# Designing a minibinder against a rhodanese domain

The surface this binder covers is mostly helical, with a short loop alongside, and it mixes nonpolar side chains with polar and charged ones. It belongs to a rhodanese domain-containing protein from Lactobacillales. Nothing here comes from measurement: structures and outcomes alike are computed.

Target sequence: MYNSVTTKEFMALAEKEPLDVLDLRDPDFVDSFDLLENSKVTRIPLTQLPNRLSQLDKGKTYYLFTEFGGRSKTMAQFLRNKGFQVANVIGGTSAYRRYVAS

Starting binder, 63 residues: MERLVVNVEEKGHTFRLTVEPDPDNPFLVKAIIEKNGKGKVKRFKDYEEAIDKFLEFVEKQTQ

A model of the two together, with the target as the first chain:
């Protein structure tokens, strides 16, 4: 598995089965983010995630969303070093919204 | 955000990030990045950059 996926790759995976998503965006920019009907979204701000690793399941693969996708790469590597299965979604929620609007 | 503290234990080392608004520059955050109680002061654009650079430091120190 690649350490990162594009929005298109993410959507293709999501069509096959429900995916587990971590929404890492700052809650002060909270809008309704209905990423996928059949995917489970957990909201944990990027700044809080290192202190909340006990909320994650090592048996699951998590897809990480930030607003633009640039700030989750190092977090993804940190989580992998702790034994978690994660992938960064390139372009974040911004790219996702553009993809689904097209 | 006020003061953020992150503690990480990795490969027998203790790492700590302490970050808060920079009292001398309202556009920056002031961070203390520590390994085993020894640290340096650094300044970043925001809390997310401070986290990113801290985790990068942890990775480099434990490879």
């Amino acid at each position: 598995m690649y350490n990162s996926v594009t929005t298109k790759e993410f959507m293709a995976l999501a069509e096959k089965e429900p995916l587990d998503v971590l929404d890492l965006r700052d809650p002060d920019f909270v809008d309704s983010f209905d990423l996928l009907e059949n995917s489970k979204v957990t909201r944990i701000p990027l700044t809080q995630l290192p202190n909340r690793l006990s909320q994650l399941d090592k048996g699951k693969t998590y897809y990480l969303f930030t607003e633009f996708g640039g700030r989750s790469k190092t977090m993804a590597q940190f989580l992998r070093n702790k034994g978690f299965q994660v992938a960064n979604v390139i372009g974040g929620t911004s790219a996702y919204r553009r993809y689904v609007a097209s | 955000m006020e003061r953020l503290v992150v503690n990480v234990e990795e490969k027998g080392h203790t790492f700590r990030l302490t970050v808060e608004p920079d009292p001398d520059n309202p556009f920056l955050v002031k961070a203390i990045i520590e390994k085993n109680g020894k640290g340096k002061v650094k300044r970043f654009k925001d809390y997310e950059e401070a986290i990113d650079k801290f985790l990068e430091f942890v990775e480099k120190q434990t490879q």

The binder meets the target through its first strand, its first helix and the loop leading into that helix. Every mutation is in the binder, and each variant is built on the best design so far and compared with it.

1. Could Leu4 to His with Glu48 to Ala cost the binder some of its grip? Yes, the predicted grip loosens. Leu4, on the strand, rests against target Thr47, while Glu48, on the helix, touches target Leu46 and forms a salt bridge with target Arg71. The variant cannot be placed reliably on the target. Alanine's lack of charge and reach may matter, but so may the more polar histidine.

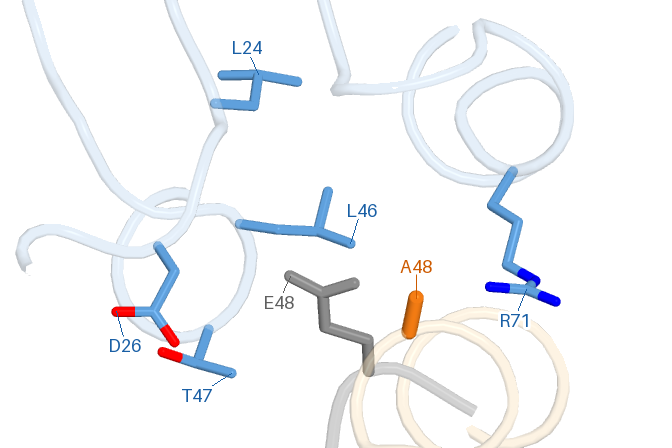
Glu48 to Ala, with the old side chain in gray, the new one in orange, and target residues including Leu46 and Arg71 in blue. Only one of the repeated predictions is pictured each time, with dashes for its possible hydrogen bonds; a bond that most other predictions lack is treated as absent in the text.

2. After Leu55 to Val and Glu56 to Asp, does the binder attach better? No, it is predicted to attach far less well, with no dependable bound arrangement. Leu55 lies against target Met75 and Phe78, whereas Glu56 only grazes target Thr74. Both helix side chains get shorter, and valine plausibly falls short of the nonpolar patch that leucine covers.

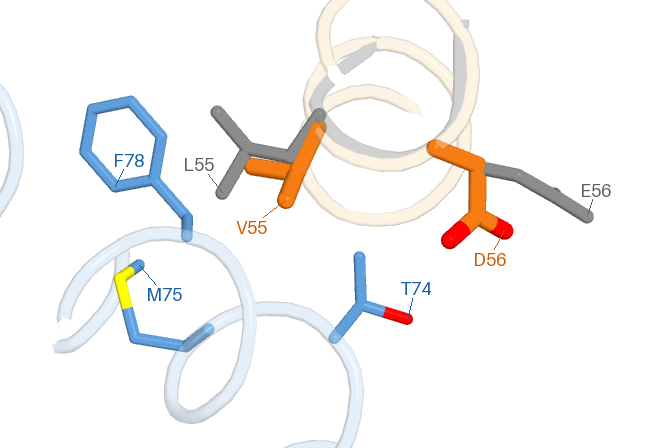
Leu55 to Val and Glu56 to Asp, overlaid on the earlier pose beside target Thr74, Met75 and Phe78.

3. Is Val6 to Asn with Glu48 to Asn an improvement or a regression? A large regression in predicted binding. Val6 sits against the ring of target Pro50, an unlikely partner for a polar amide, and a neutral Asn48 cannot keep the salt bridge to target Arg71. Either change could explain why the binder's position becomes uncertain.

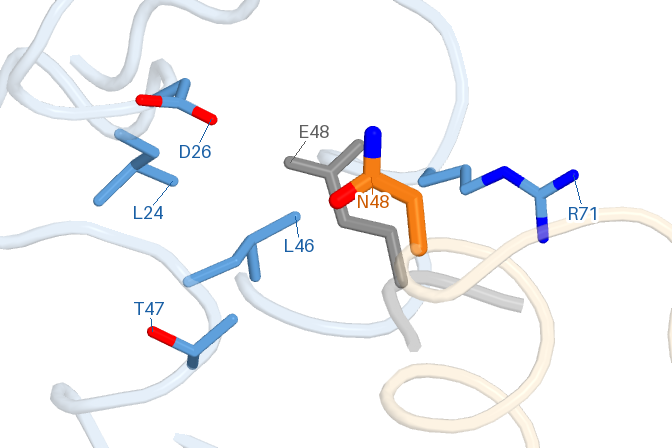
Glu48 to Asn near target Asp26, Leu46 and Arg71.

4. Do Ile51 to Tyr and Asp52 to Ser leave the binder holding the target better or worse? Far worse, by the computation, and no clear complex emerges. On the binder's helix, Ile51 contacts target Thr47 and Asp52 hydrogen-bonds to target Thr74. Tyrosine may crowd the first site, or serine may be too short for the second.

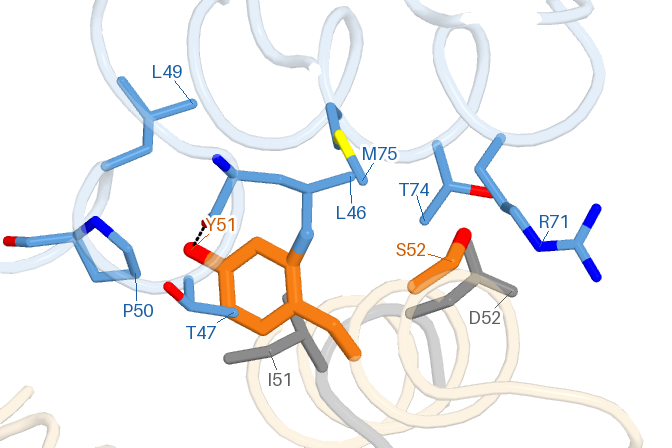
Ile51 to Tyr and Asp52 to Ser among target Leu46, Thr47, Arg71 and Thr74.

5. Could Val8 to Glu weaken the binder's hold? Yes, the modelled hold loosens greatly, leaving no trustworthy placement. Val8 extends from the strand onto target Phe78. This mutation stands alone, and the likely cost is that of pulling a charged group out of water to lie against an aromatic ring.

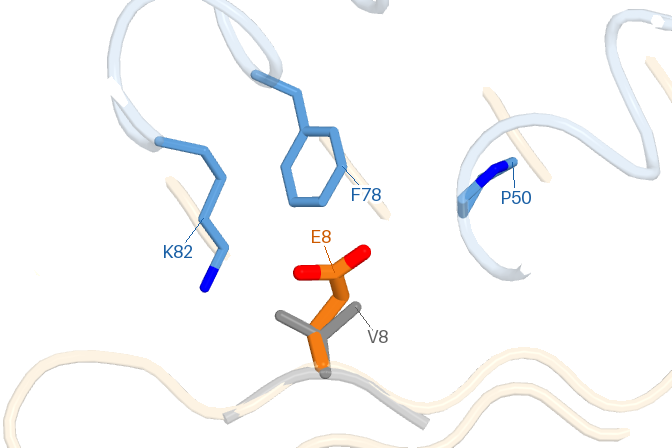
Val8 to Glu, overlaid on the earlier pose near target Pro50, Phe78 and Lys82.

6. Does the binder attach better after Asp52 to Lys? No, it is expected to attach far less well, and where it sits is unclear. Aspartate both touches and hydrogen-bonds to target Thr74. Lysine probably forfeits that bond while bringing a positive charge toward target Arg71.

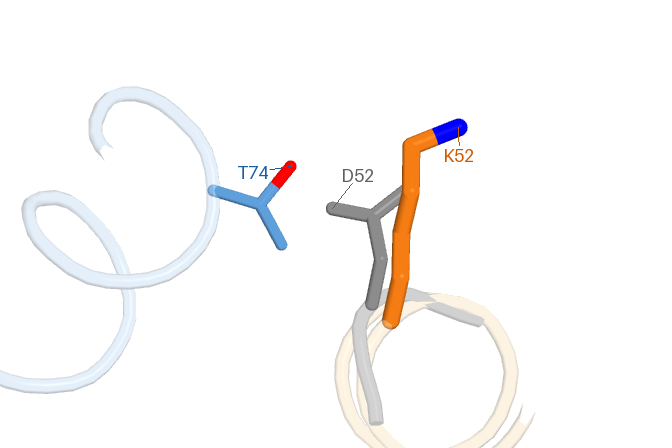
Asp52 to Lys beside target Thr74.

7. In terms of binding, is Glu10 to Asp with Asp46 to Tyr an improvement or a regression? A predicted regression. Both original residues form salt bridges, Glu10 from the strand to target Lys82 and Asp46 from the loop to target Arg71. Asp10 keeps the charge with less reach, and Tyr46 drops it. Both pairings may suffer, though the new contacts are too uncertain to read.

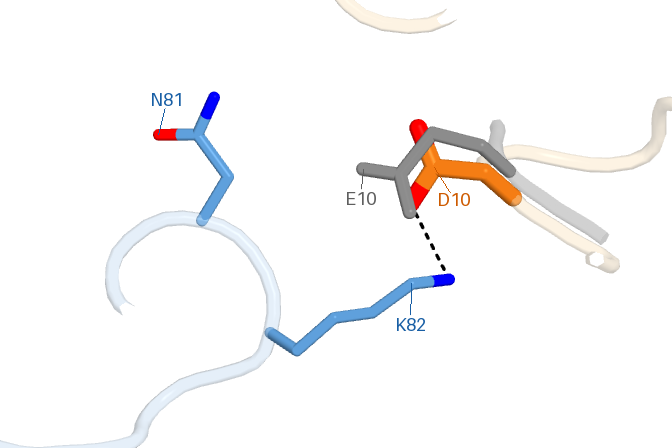
Glu10 to Asp beside target Asn81 and Lys82.

8. Is binding better or worse with Glu10 to Trp and Glu59 to His? Far worse in the prediction, which settles on no convincing complex. Tryptophan replaces the charged partner of target Lys82 with a bulky neutral ring. Glu59, on the helix, only brushes target Gln77 and Asn81, so position 10 is the likelier cause, although neither mutation is tested alone.

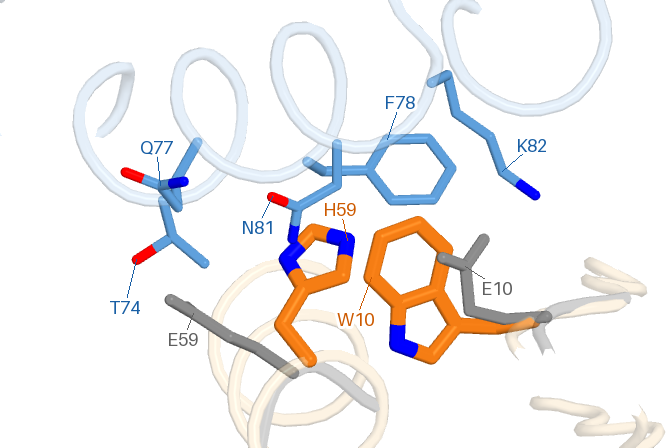
Glu10 to Trp and Glu59 to His, overlaid on the earlier pose near target Gln77, Asn81 and Lys82.

9. Might Asp46 to Tyr with Ile51 to His cost some grip? Yes, the computed grip loosens sharply, and the binder has no clear seat. Tyrosine again removes an acid paired with target Arg71, while histidine puts a polar ring where isoleucine meets target Thr47. As in variant 4, a ring may fit poorly at binder position 51.

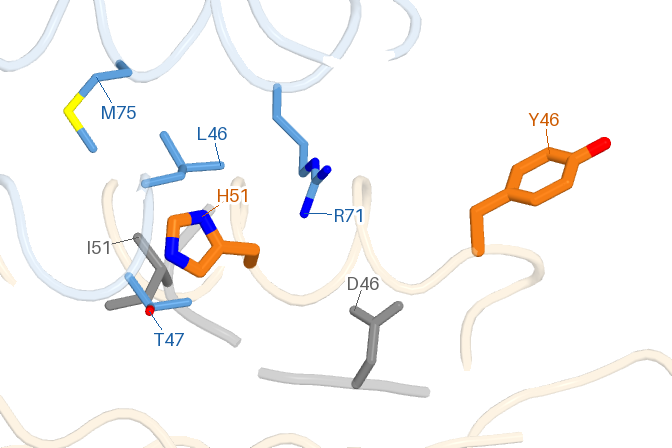
Ile51 to His and Asp46 to Tyr near target Leu46, Thr47, Arg71 and Met75.

10. After Leu55 to Tyr, does the binder attach better than before? No, predicted attachment is far poorer, without a reliable bound position. Leucine fits against target Met75 and Phe78, where a larger, rigid ring with a hydroxyl may find no room. Together with variant 2, this suggests that the patch is selective about size and shape.

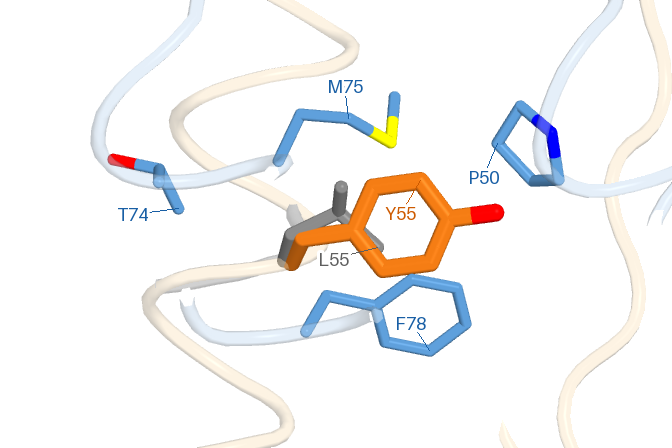
Leu55 to Tyr, overlaid on the earlier pose among target Pro50, Thr74, Met75 and Phe78.

11. Is the variant with Leu4 to Ser and Asp46 to Tyr an improvement or a regression? A large regression in modelled binding, with the geometry left unresolved. Serine offers target Thr47 little of leucine's nonpolar surface, and tyrosine cannot form a salt bridge with target Arg71. Tyr46 has a companion mutation each time, so its own cost is unknown.

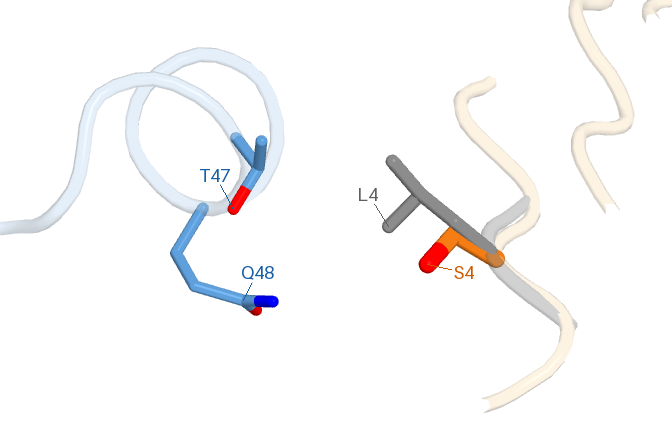
Leu4 to Ser, overlaid on the earlier pose beside target Thr47 and Gln48.

12. Does Ile51 to Val leave the binder binding the target better or worse? Far better, the prediction says. Isoleucine contacts target Thr47, while valine, one carbon smaller, meets both that residue and target Leu46. A smaller side chain touching more of the target suggests that the helix can now settle closer. Val51 is carried forward.

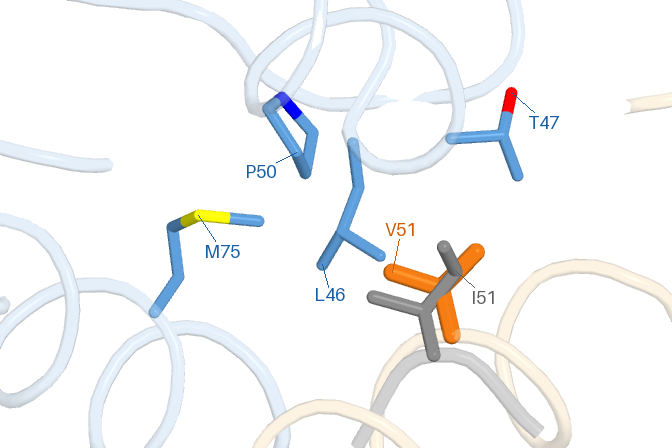
Ile51 to Val among target Leu46, Thr47, Pro50 and Met75.

13. Could Val6 to Ile with Glu56 to Lys cost the binder some grip? No, the predicted grip tightens. Ile6 keeps the contact with target Pro50 and offers more nonpolar surface. Lys56 lies against target Thr74, which glutamate scarcely reaches. Fuller packing at either site could account for the gain, and both mutations are kept.

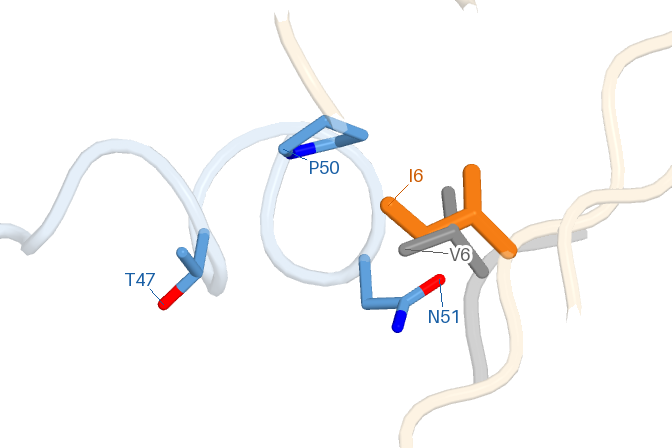
Val6 to Ile near target Thr47, Pro50 and Asn51.

14. With Glu10 to Phe and Asp52 to Asn, does the binder attach better? No, it is computed to attach far less well and loses its defined position. Phenylalanine gives up the salt bridge to target Lys82. Asp52 now touches target Arg71 as well as bonding to target Thr74, and asparagine keeps its shape without its charge. Losing either acid could hurt beside these basic residues.

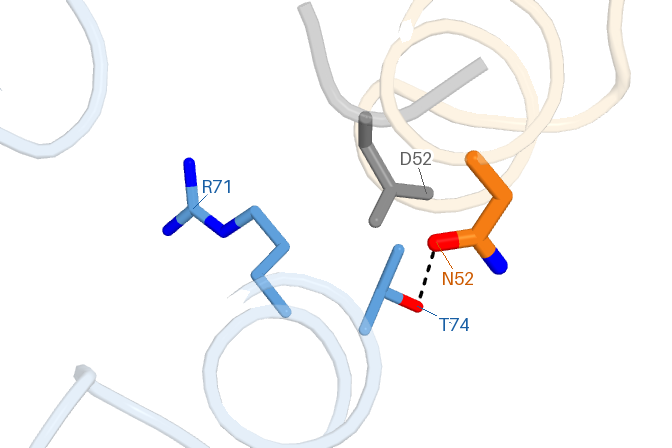
Asp52 to Asn beside target Arg71 and Thr74.

15. Is Thr14 to Arg with Glu59 to Leu an improvement or a regression over the best design so far? An improvement in predicted binding. Position 14, on the second strand, has no lasting target contact before or after. Position 59 trades a hydrogen bond to target Asn81 for packing against target Gln77. Elsewhere, binder Lys45 no longer sits near the like charge of target Arg71, while Val51 and Asp52 stop packing against target Leu46 and Thr74, respectively. The new packing or the eased repulsion may help, and both mutations are carried forward.

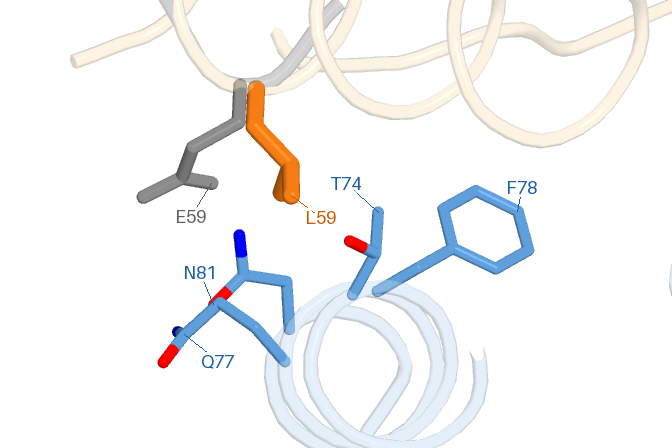
Glu59 to Leu near target Thr74, Gln77, Phe78 and Asn81.

16. Do Glu49 to Lys and Val51 to Ile leave the binder holding the target better or worse than the best design so far? Worse, as modelled. Glu49, on the helix, hardly touches target Arg71, but lysine lies against it, positive beside positive. Ile51 keeps target Thr47 and adds target Leu46, and other contacts appear, including a restored salt bridge from binder Asp46 to target Arg71. Repulsion and the return of isoleucine, disfavored in variant 12, probably outweigh these additions.

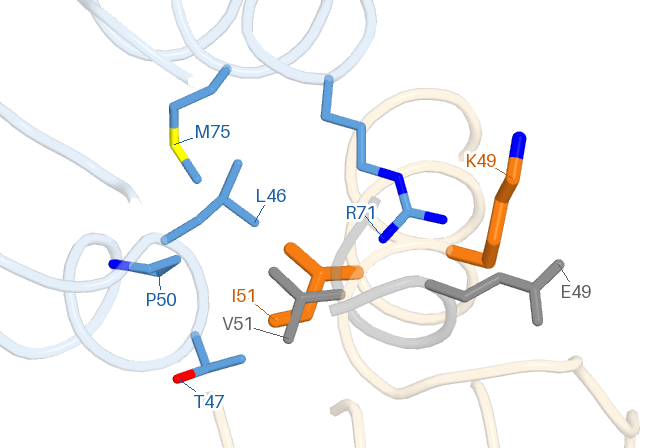
Val51 to Ile and Glu49 to Lys near target Leu46, Thr47 and Arg71.

17. Could Leu4 to Arg with Val8 to Lys loosen the binder's hold? Yes, the expected hold is much weaker, with no credible placement. Leu4 by now only skims target Thr47, Gln48 and Asn51, but Val8 still rests on target Phe78. Read alongside variant 5, this suggests that neither charge suits position 8, though Arg4 may contribute.

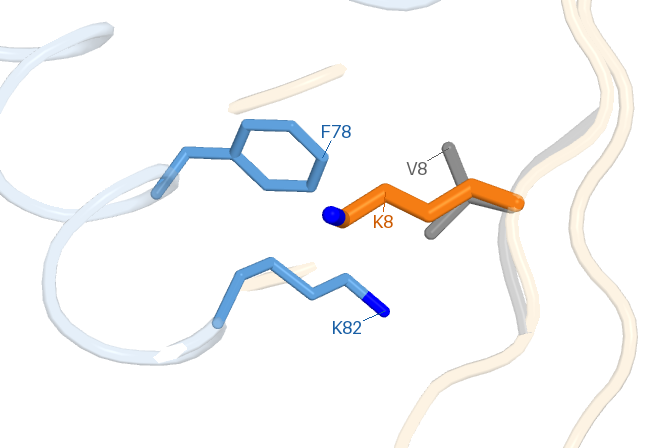
Val8 to Lys, overlaid on the earlier pose beside target Phe78 and Lys82.

18. After Ile6 to Leu and Glu49 to Phe, does the binder attach better? No, it is predicted to attach less well. Leu6 keeps target Pro50 and adds target Asn51, and Phe49 leans on target Arg71, which glutamate only grazes. Binder Asp52 loses touch with that arginine as Asp46 and Glu48 gain contact with it. The contacts do not readily explain the decline.

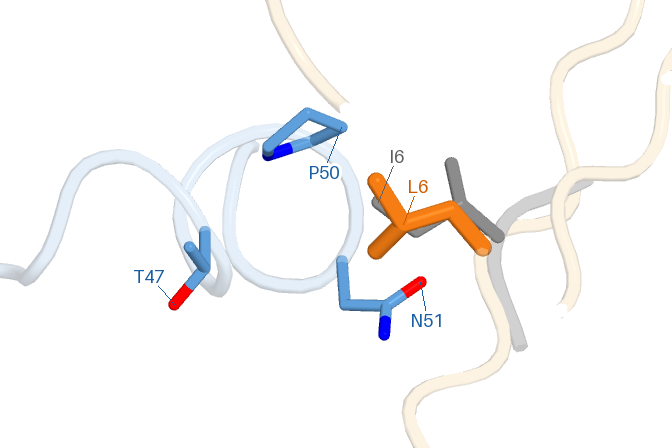
Ile6 to Leu near target Thr47, Pro50 and Asn51.

19. Is Glu49 to Asp with Asp52 to Lys an improvement or a regression? A regression in computed binding. Asp49 gains a salt bridge to target Arg71, as does binder Asp46. Lys52, however, gives up aspartate's packing on that arginine and its hydrogen bond to target Thr74, merely brushing both and target Gly70. In line with variant 6, the loss at position 52 seems to outweigh the new bridges.

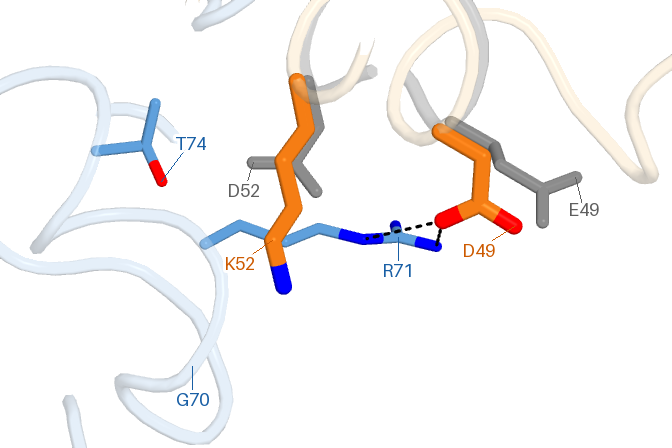
Asp52 to Lys and Glu49 to Asp beside target Gly70, Arg71 and Thr74.

The best design overall is variant 15, predicted to bind far better than the start and modelled with a confident interface. It carries Val6 to Ile, Thr14 to Arg, Ile51 to Val, Glu56 to Lys and Glu59 to Leu.

Final sequence: MERLVINVEEKGHRFRLTVEPDPDNPFLVKAIIEKNGKGKVKRFKDYEEAVDKFLKFVLKQTQ

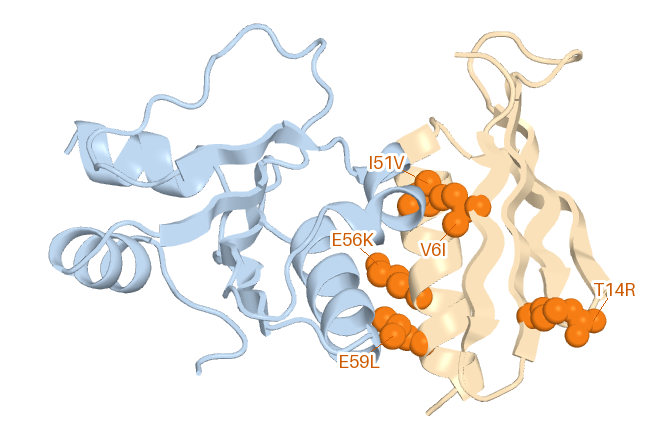
The final complex, with the target in pale blue, the binder in pale orange and the side chains that differ from the start as orange spheres.

Against this target, the predictions favor a strand and a helix that present closely fitted aliphatic side chains. On the strand, Ile6 meets target Pro50 and Val8 meets target Phe78, while the backbone at positions 5 and 9 hydrogen-bonds to target Asn51 and Lys82. On the helix, Leu55 covers target Met75 and Phe78, and the small Val51, the only gain traced to a single mutation, faces target Thr47. Lys56 and Leu59 extend the packing to target Thr74 and Gln77, though each arrives with a second mutation.

Around this core, the predictions favor acids: Glu10 for target Lys82, Glu48 for target Arg71, and Asp52 for target Arg71 and Thr74. The evidence is most direct for Asp52, since the other two are changed only in pairs.

They disfavor charge at binder position 8, lysine at 52 and tyrosine at 55. Paired mutations also caution against a polar residue at 6, a positive charge at 49, rings at 51 and a shorter side chain at 55. Added contacts alone do not ensure better predicted binding, and the fit of each side chain appears to matter more.